# Fitting an antibody to a helix-turn-helix protein

A surface rich in charged and polar side chains is hard to bind, because each group that gives up its water needs a suitable partner in return. The helix-turn-helix domain protein from the Bacteroidota/Chlorobiota group posed this problem for an antibody Fv. All structures and binding changes were computed rather than measured, and reflect each variant's predicted interface.

Target sequence: MIKINRIAEVFNEHSVYNRRIAELLDVSESTVSRWVHNKQQPDVHKLYKIAEYLKIDIRDLFYPTKWSDGK

Starting antibody: VH: QVQLQQSGPRLVRPSQTLSLTCAISGDSVSATRVQWSWIRQSPSRGLEWLGRTYYNRRWKDDYAVSVKSRITVNPDTSRNQFTLQLNSVTPEDTALYYCARYSFDDGEPLRGFGYWGQGTLVTVSS VL: QSALTQPASVSGSPGQSITISCTGTSSDIERFEGVSWYQQHPDKAPKVLLYEVSKRPSGVSSRFSGSKSGNTASLTISGLQAEDQADYHCSSNVSPRIRVFGGGTKLTVL

The prefixes H: and L: mark the antibody's heavy and light chains, each numbered sequentially, and unprefixed residues belong to the target. Each design was made from, and compared with, the best one so far, called the parent.

Design 1. H:Q35N with H:R52L was disfavored by the calculation. In the parent, H:Q35 in CDR-H1 hydrogen-bonded to the side chain and backbone of N12, while H:R52 in CDR-H2 only grazed E13 and S15. A shorter amide may have fallen short of N12, but the variant could not be placed reliably, and either mutation could have been responsible.

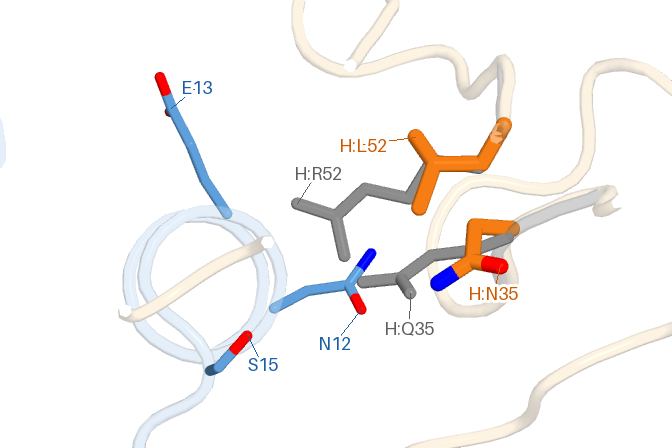
H:Q35N and H:R52L laid onto the parent's pose near N12, E13 and S15, with old side chains gray, new ones orange and target residues blue. The close-ups each come from a single predicted structure, whose polar contacts are dashed; the discussion ignores those that don't recur across predictions.

Design 2. The calculation disfavored H:R33H combined with L:E33Q. H:R33 in CDR-H1 had touched A8 and hydrogen-bonded to H37, and L:E33 in CDR-L1 had lain against Y17 and formed a salt bridge with R19. Glutamine cannot preserve an ion pair, but without a dependable model of the complex the cause remained open.

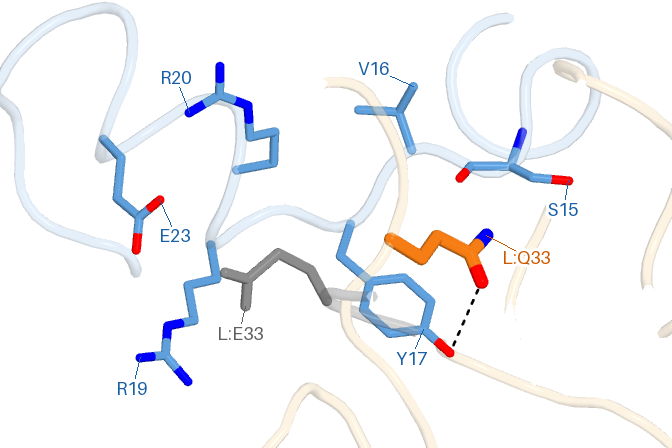
L:E33Q near Y17, R19, R20 and E23.

Design 3. Together, H:R57E and L:G34S were disfavored. H:R57 in CDR-H2 had rested against the similarly charged R6, and L:G34 in CDR-L1 had brushed Y17. Reversing a charge can relieve repulsion, while replacing glycine can crowd a loop, but the binding geometry was too uncertain to show either effect.

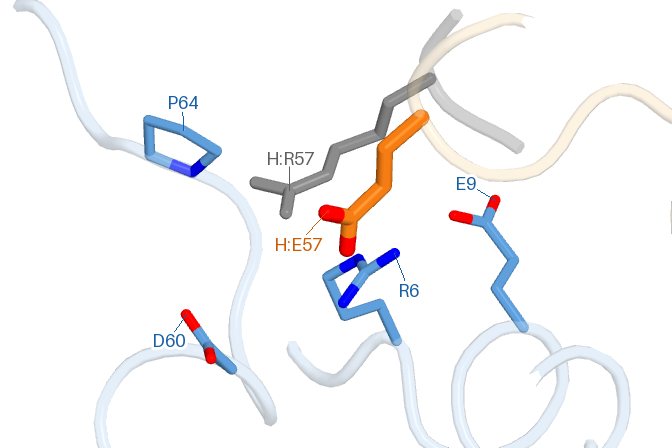
H:R57E laid onto the parent's pose near R6, E9, D60 and P64.

Design 4. L:E33D was favored by the calculation and became the parent. The glutamate had paired with R19 but sat near the acidic E23. Aspartate, one methylene shorter, kept the Y17 contact and paired with R20 instead. Retaining a salt bridge while escaping E23 probably helped, although L:R97 lost its bridge to E13 and the framework's L:K68 now lay near the positive R20.

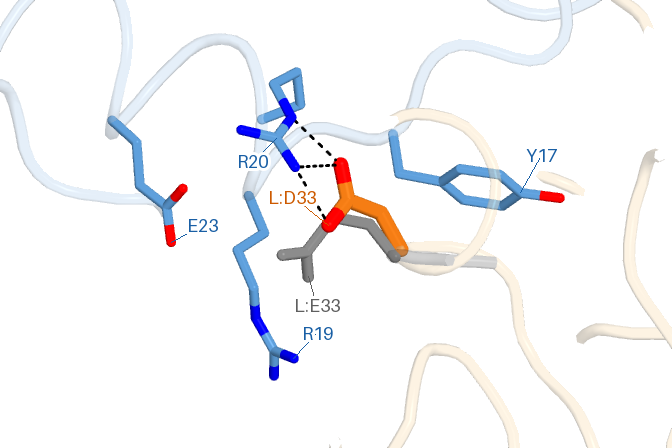
L:E33D among Y17, R19, R20 and E23.

Design 5. The calculation favored H:R33L, which was carried forward. Leucine gave up the arginine's hydrogen bond to H37 and lay against both A8 and E9, suggesting that this stretch of helix suited a nonpolar side chain. Elsewhere, H:F104 gained contact with F11 and V16, and L:R97 recovered its bridge to E13, while H:Q35 fitted less closely against N12.

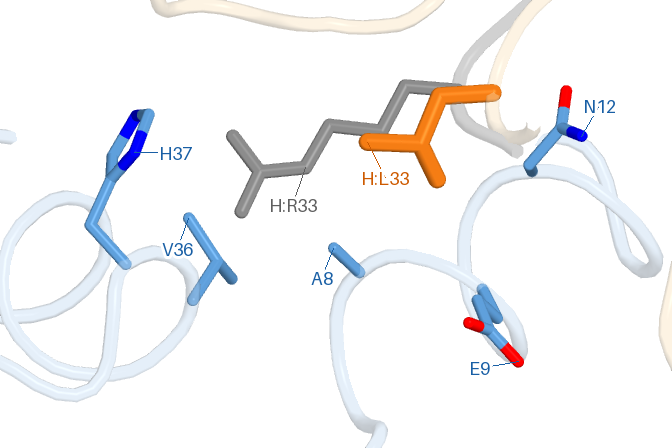
H:R33L with A8, E9, N12 and H37.

Design 6. H:F104P was neither favored nor disfavored, so the parent stayed. In CDR-H3, phenylalanine had touched F11, N12, S15, V16 and Y17, whereas proline reached only N12. A new hydrogen bond from H:D105 to H37 may have compensated, and the aromatic ring appeared dispensable.

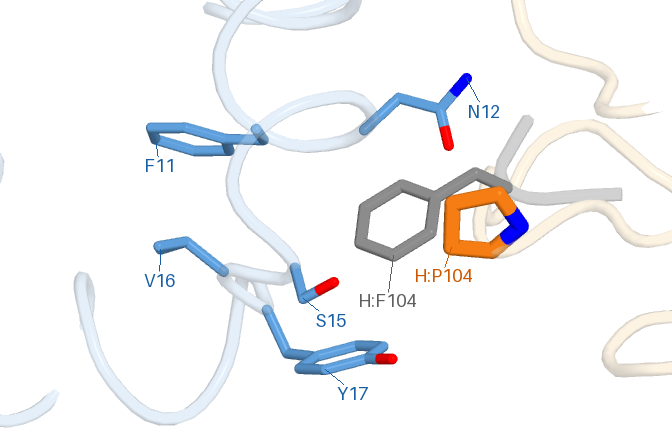
H:F104P beside F11, N12, S15, V16 and Y17.

Design 7. L:E30Y left the prediction essentially unchanged and was not kept. The CDR-L1 glutamate had contacted R20 and hydrogen-bonded to Y53. Tyrosine replaced these with a backbone hydrogen bond to R20, apparently an even trade.

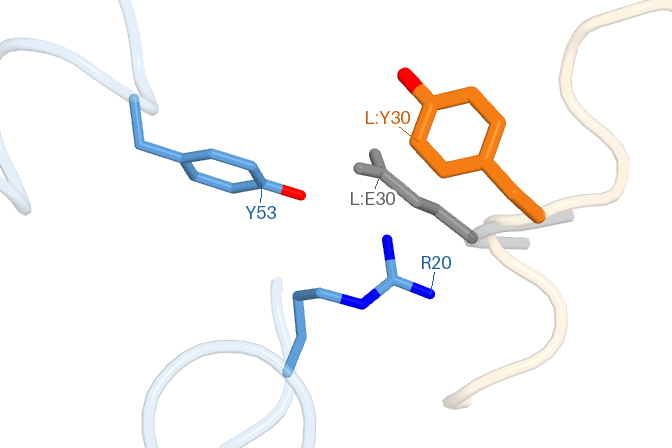
L:E30Y beside R20 and Y53.

Design 8. H:L33N was disfavored by the calculation. Asparagine kept the contact with A8 but lost E9, which H:N56 now lay against. Since the two side chains are similar in size, leucine's hydrocarbon surface probably mattered more than its bulk.

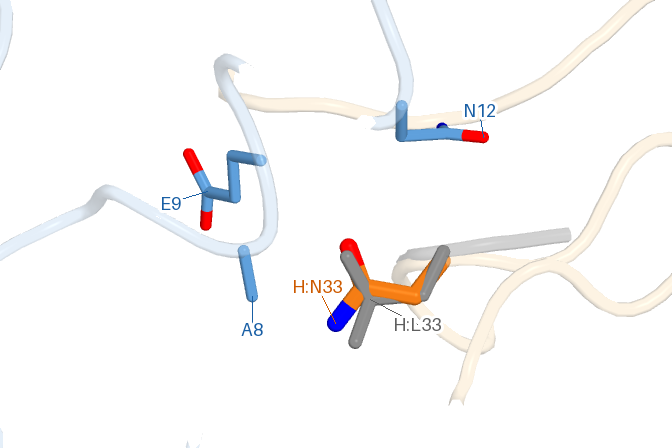
H:L33N near A8, E9 and N12.

Design 9. The pair H:Y54T and H:D106A was strongly disfavored. H:D106 in CDR-H3 had hydrogen-bonded to N18, S33 and H37, a network that alanine's methyl group could not sustain. The CDR-H2 residue H:Y54 made only marginal contact, as did its replacement, though H:N56 lost a bond to the E9 backbone. Removing the aspartate was the likelier cause, but it was not tested alone.

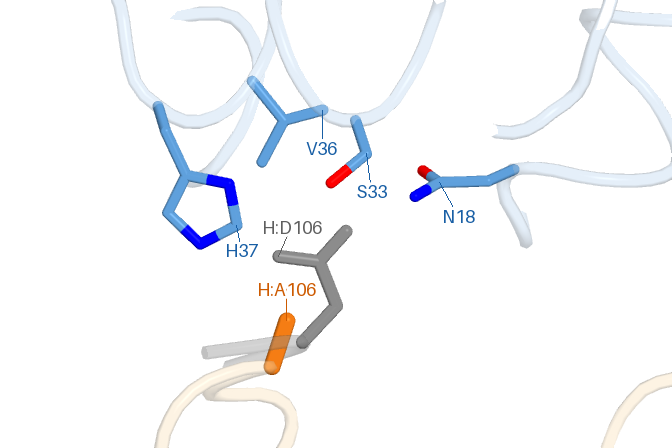
H:D106A facing N18, S33, V36 and H37.

Design 10. The pair H:G107E and L:S54D was favored, and both entered the parent. Where glycine had scarcely reached H37, the CDR-H3 glutamate hydrogen-bonded to it and formed a salt bridge with K39. In CDR-L2, aspartate turned serine's hydrogen bond to R19 into a salt bridge. Each acid met a basic partner, so either or both could explain the gain.

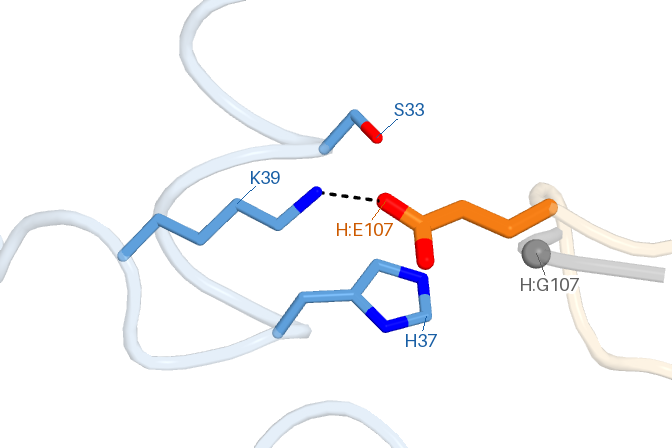
H:G107E near S33, H37 and K39.

Design 11. The calculation disfavored L:D33G. Glycine lost the salt bridge to R20 and most of the contact with Y17. L:K68 was no longer close to R20, but that relief apparently did not make up for the missing aspartate.

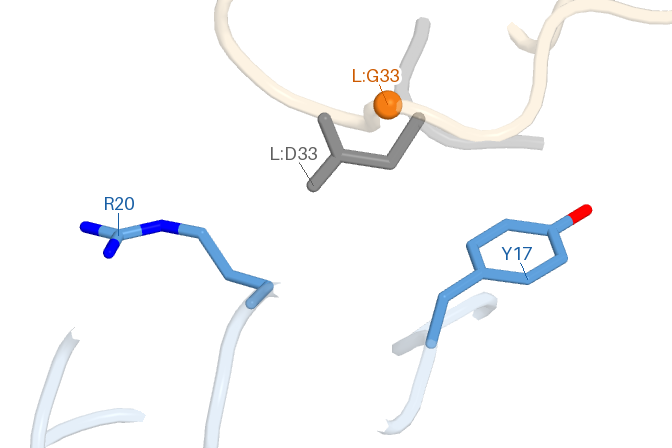
L:D33G beside Y17 and R20.

Design 12. Combining H:R57W with H:E107T was disfavored. Tryptophan left R6 for Y63 and P64, and H:N56 exchanged its hydrogen bond to R6 for one to N12. Threonine still touched H37 but lost the glutamate's hydrogen bond and its bridge to K39. These polar losses may have outweighed the new aromatic contacts.

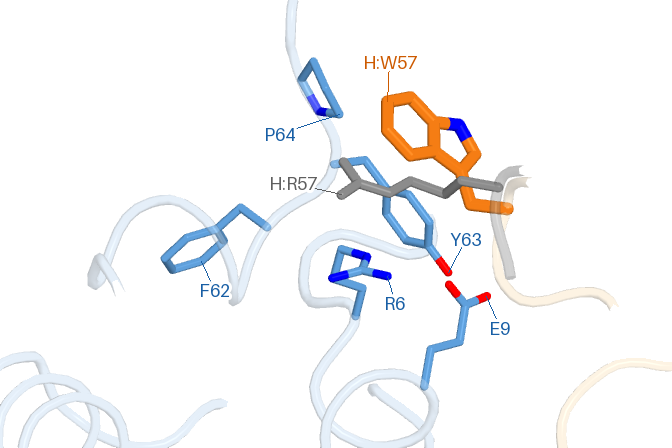
H:R57W with R6, F62, Y63 and P64.

Design 13. H:Y54H with H:D106Y was heavily disfavored by the calculation. Histidine settled against E13. The new tyrosine touched V36 and hydrogen-bonded to N18 and the backbone of V16 and N18, but the aspartate's bonds to S33 and H37 disappeared, as did the bridge from H:E107 to K39. The bulky ring may have disturbed the loop's fit despite making contacts of its own.

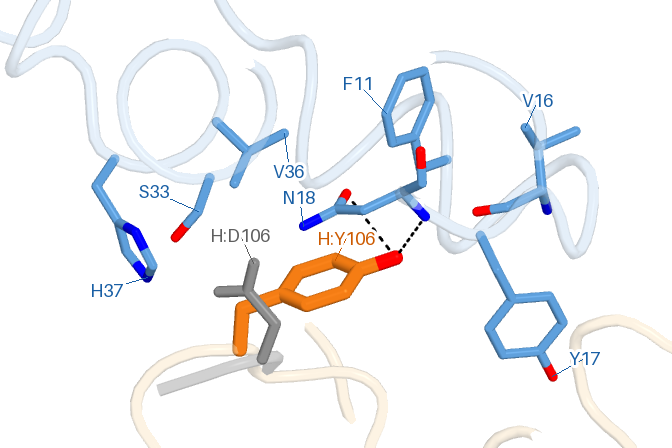
H:D106Y among V16, N18, S33, V36 and H37.

Design 14. The calculation disfavored H:Y54K paired with H:D106T. Threonine preserved the hydrogen bonds to S33 and H37 but missed N18, so its hydroxyl seemed only a partial substitute for the carboxylate. Lysine reached the N12 backbone, while H:N56 lost its bonds to R6 and E9, so either loop could have contributed.

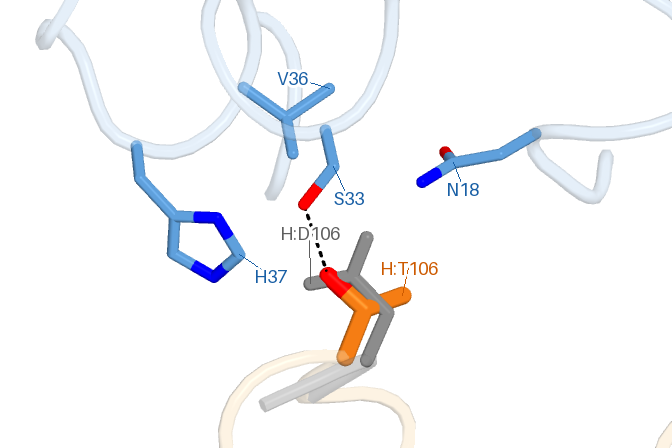
H:D106T facing N18, S33, V36 and H37.

Design 15. L:D54A and L:K55S were jointly disfavored. These CDR-L2 neighbors had formed salt bridges with R19 and E29, respectively, and neither replacement held a consistent contact. Matching the two opposite charges was apparently worth the lysine's proximity to R19.

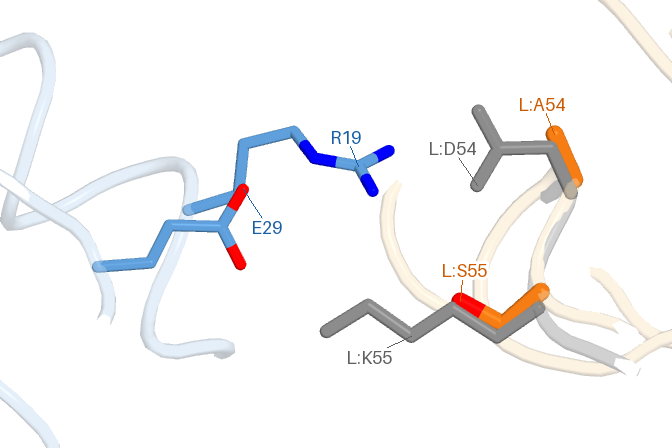
L:D54A and L:K55S opposite R19 and E29.

Design 16. The calculation was indifferent to H:R57M, and the parent was retained. Methionine touched R6 without the arginine's like charge and also reached Y63 and P64, while H:Y54 and L:R97 closed against E13. These seemingly useful contacts did not explain the lack of a gain.

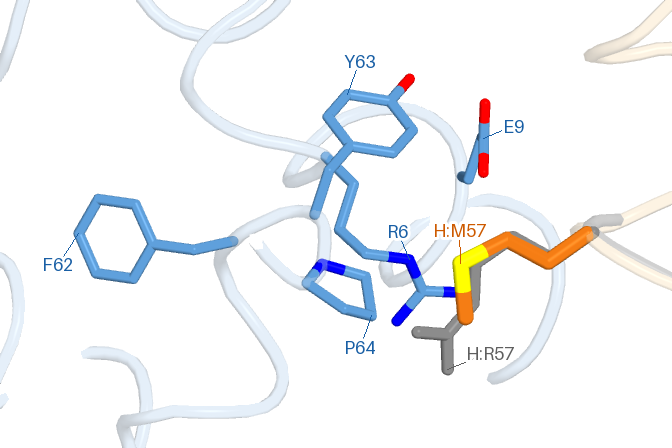
H:R57M with R6, F62, Y63 and P64.

Design 17. H:N56S with H:F104Q was favored by the calculation, and both were kept. In CDR-H2, serine retained the hydrogen bond to R6 and bonded to the side chain of E9 instead of its backbone. Glutamine gave up F11 and S15 but stayed against N12 and Y17, adding a hydrogen bond to the V16 backbone. H:R52 also gained a bond to the E13 backbone. Better polar pairing plausibly helped, though neither mutation could be credited alone.

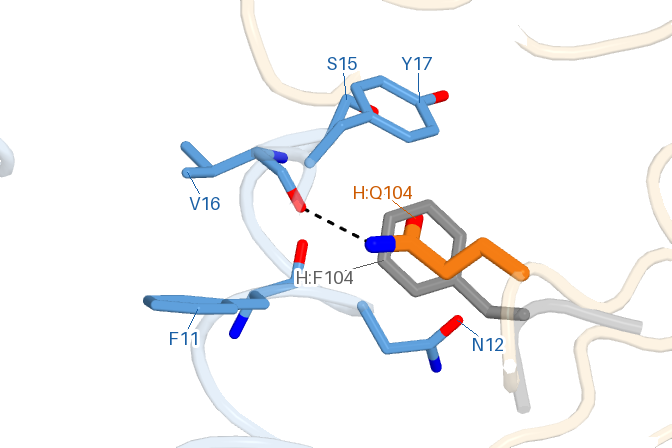
H:F104Q beside F11, N12, S15, V16 and Y17.

Design 17 was the best overall, with a confidently predicted interface that was strongly favored over the starting one. It carried H:R33L, H:N56S, H:F104Q, H:G107E, L:E33D and L:S54D.

Final antibody: VH: QVQLQQSGPRLVRPSQTLSLTCAISGDSVSATLVQWSWIRQSPSRGLEWLGRTYYSRRWKDDYAVSVKSRITVNPDTSRNQFTLQLNSVTPEDTALYYCARYSQDDEEPLRGFGYWGQGTLVTVSS VL: QSALTQPASVSGSPGQSITISCTGTSSDIERFDGVSWYQQHPDKAPKVLLYEVDKRPSGVSSRFSGSKSGNTASLTISGLQAEDQADYHCSSNVSPRIRVFGGGTKLTVL

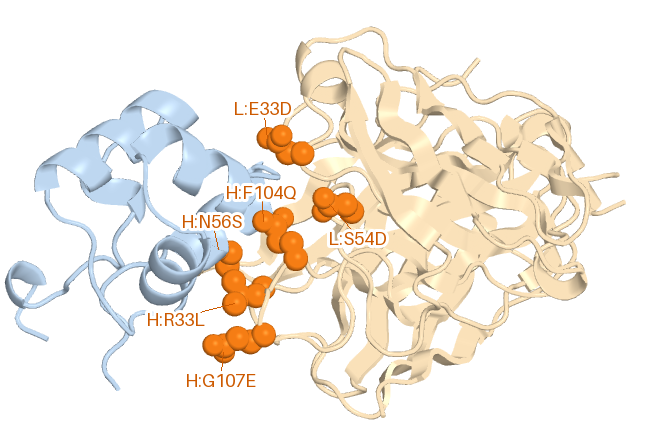
The final complex, with the target pale blue, the antibody pale orange and the side chains that differ from the start as orange spheres.

For this target, the predictions favored acids placed against basic residues, supported by hydrogen bonds and a small nonpolar contact. Single mutations gave the clearest evidence: a short acid at L:33 for R20 and Y17, and leucine at H:33 for A8 and E9. Paired mutations pointed to aspartate at H:106 for N18, S33 and H37, acids at H:107 and L:54 for K39 and R19, and lysine at L:55 for E29. They were also consistent with glutamines at H:35 and H:104, which reached the target's backbone, and serine at H:56.

The predictions argued against glycine at L:33, asparagine at H:33, and stripping the charges from L:54 and L:55. Above all, they disfavored replacing H:D106 together with H:Y54. Added nonpolar contact at H:57 brought no computed benefit, and the ring at H:104 was expendable, suggesting that well-placed polar partners mattered more here than extra bulk.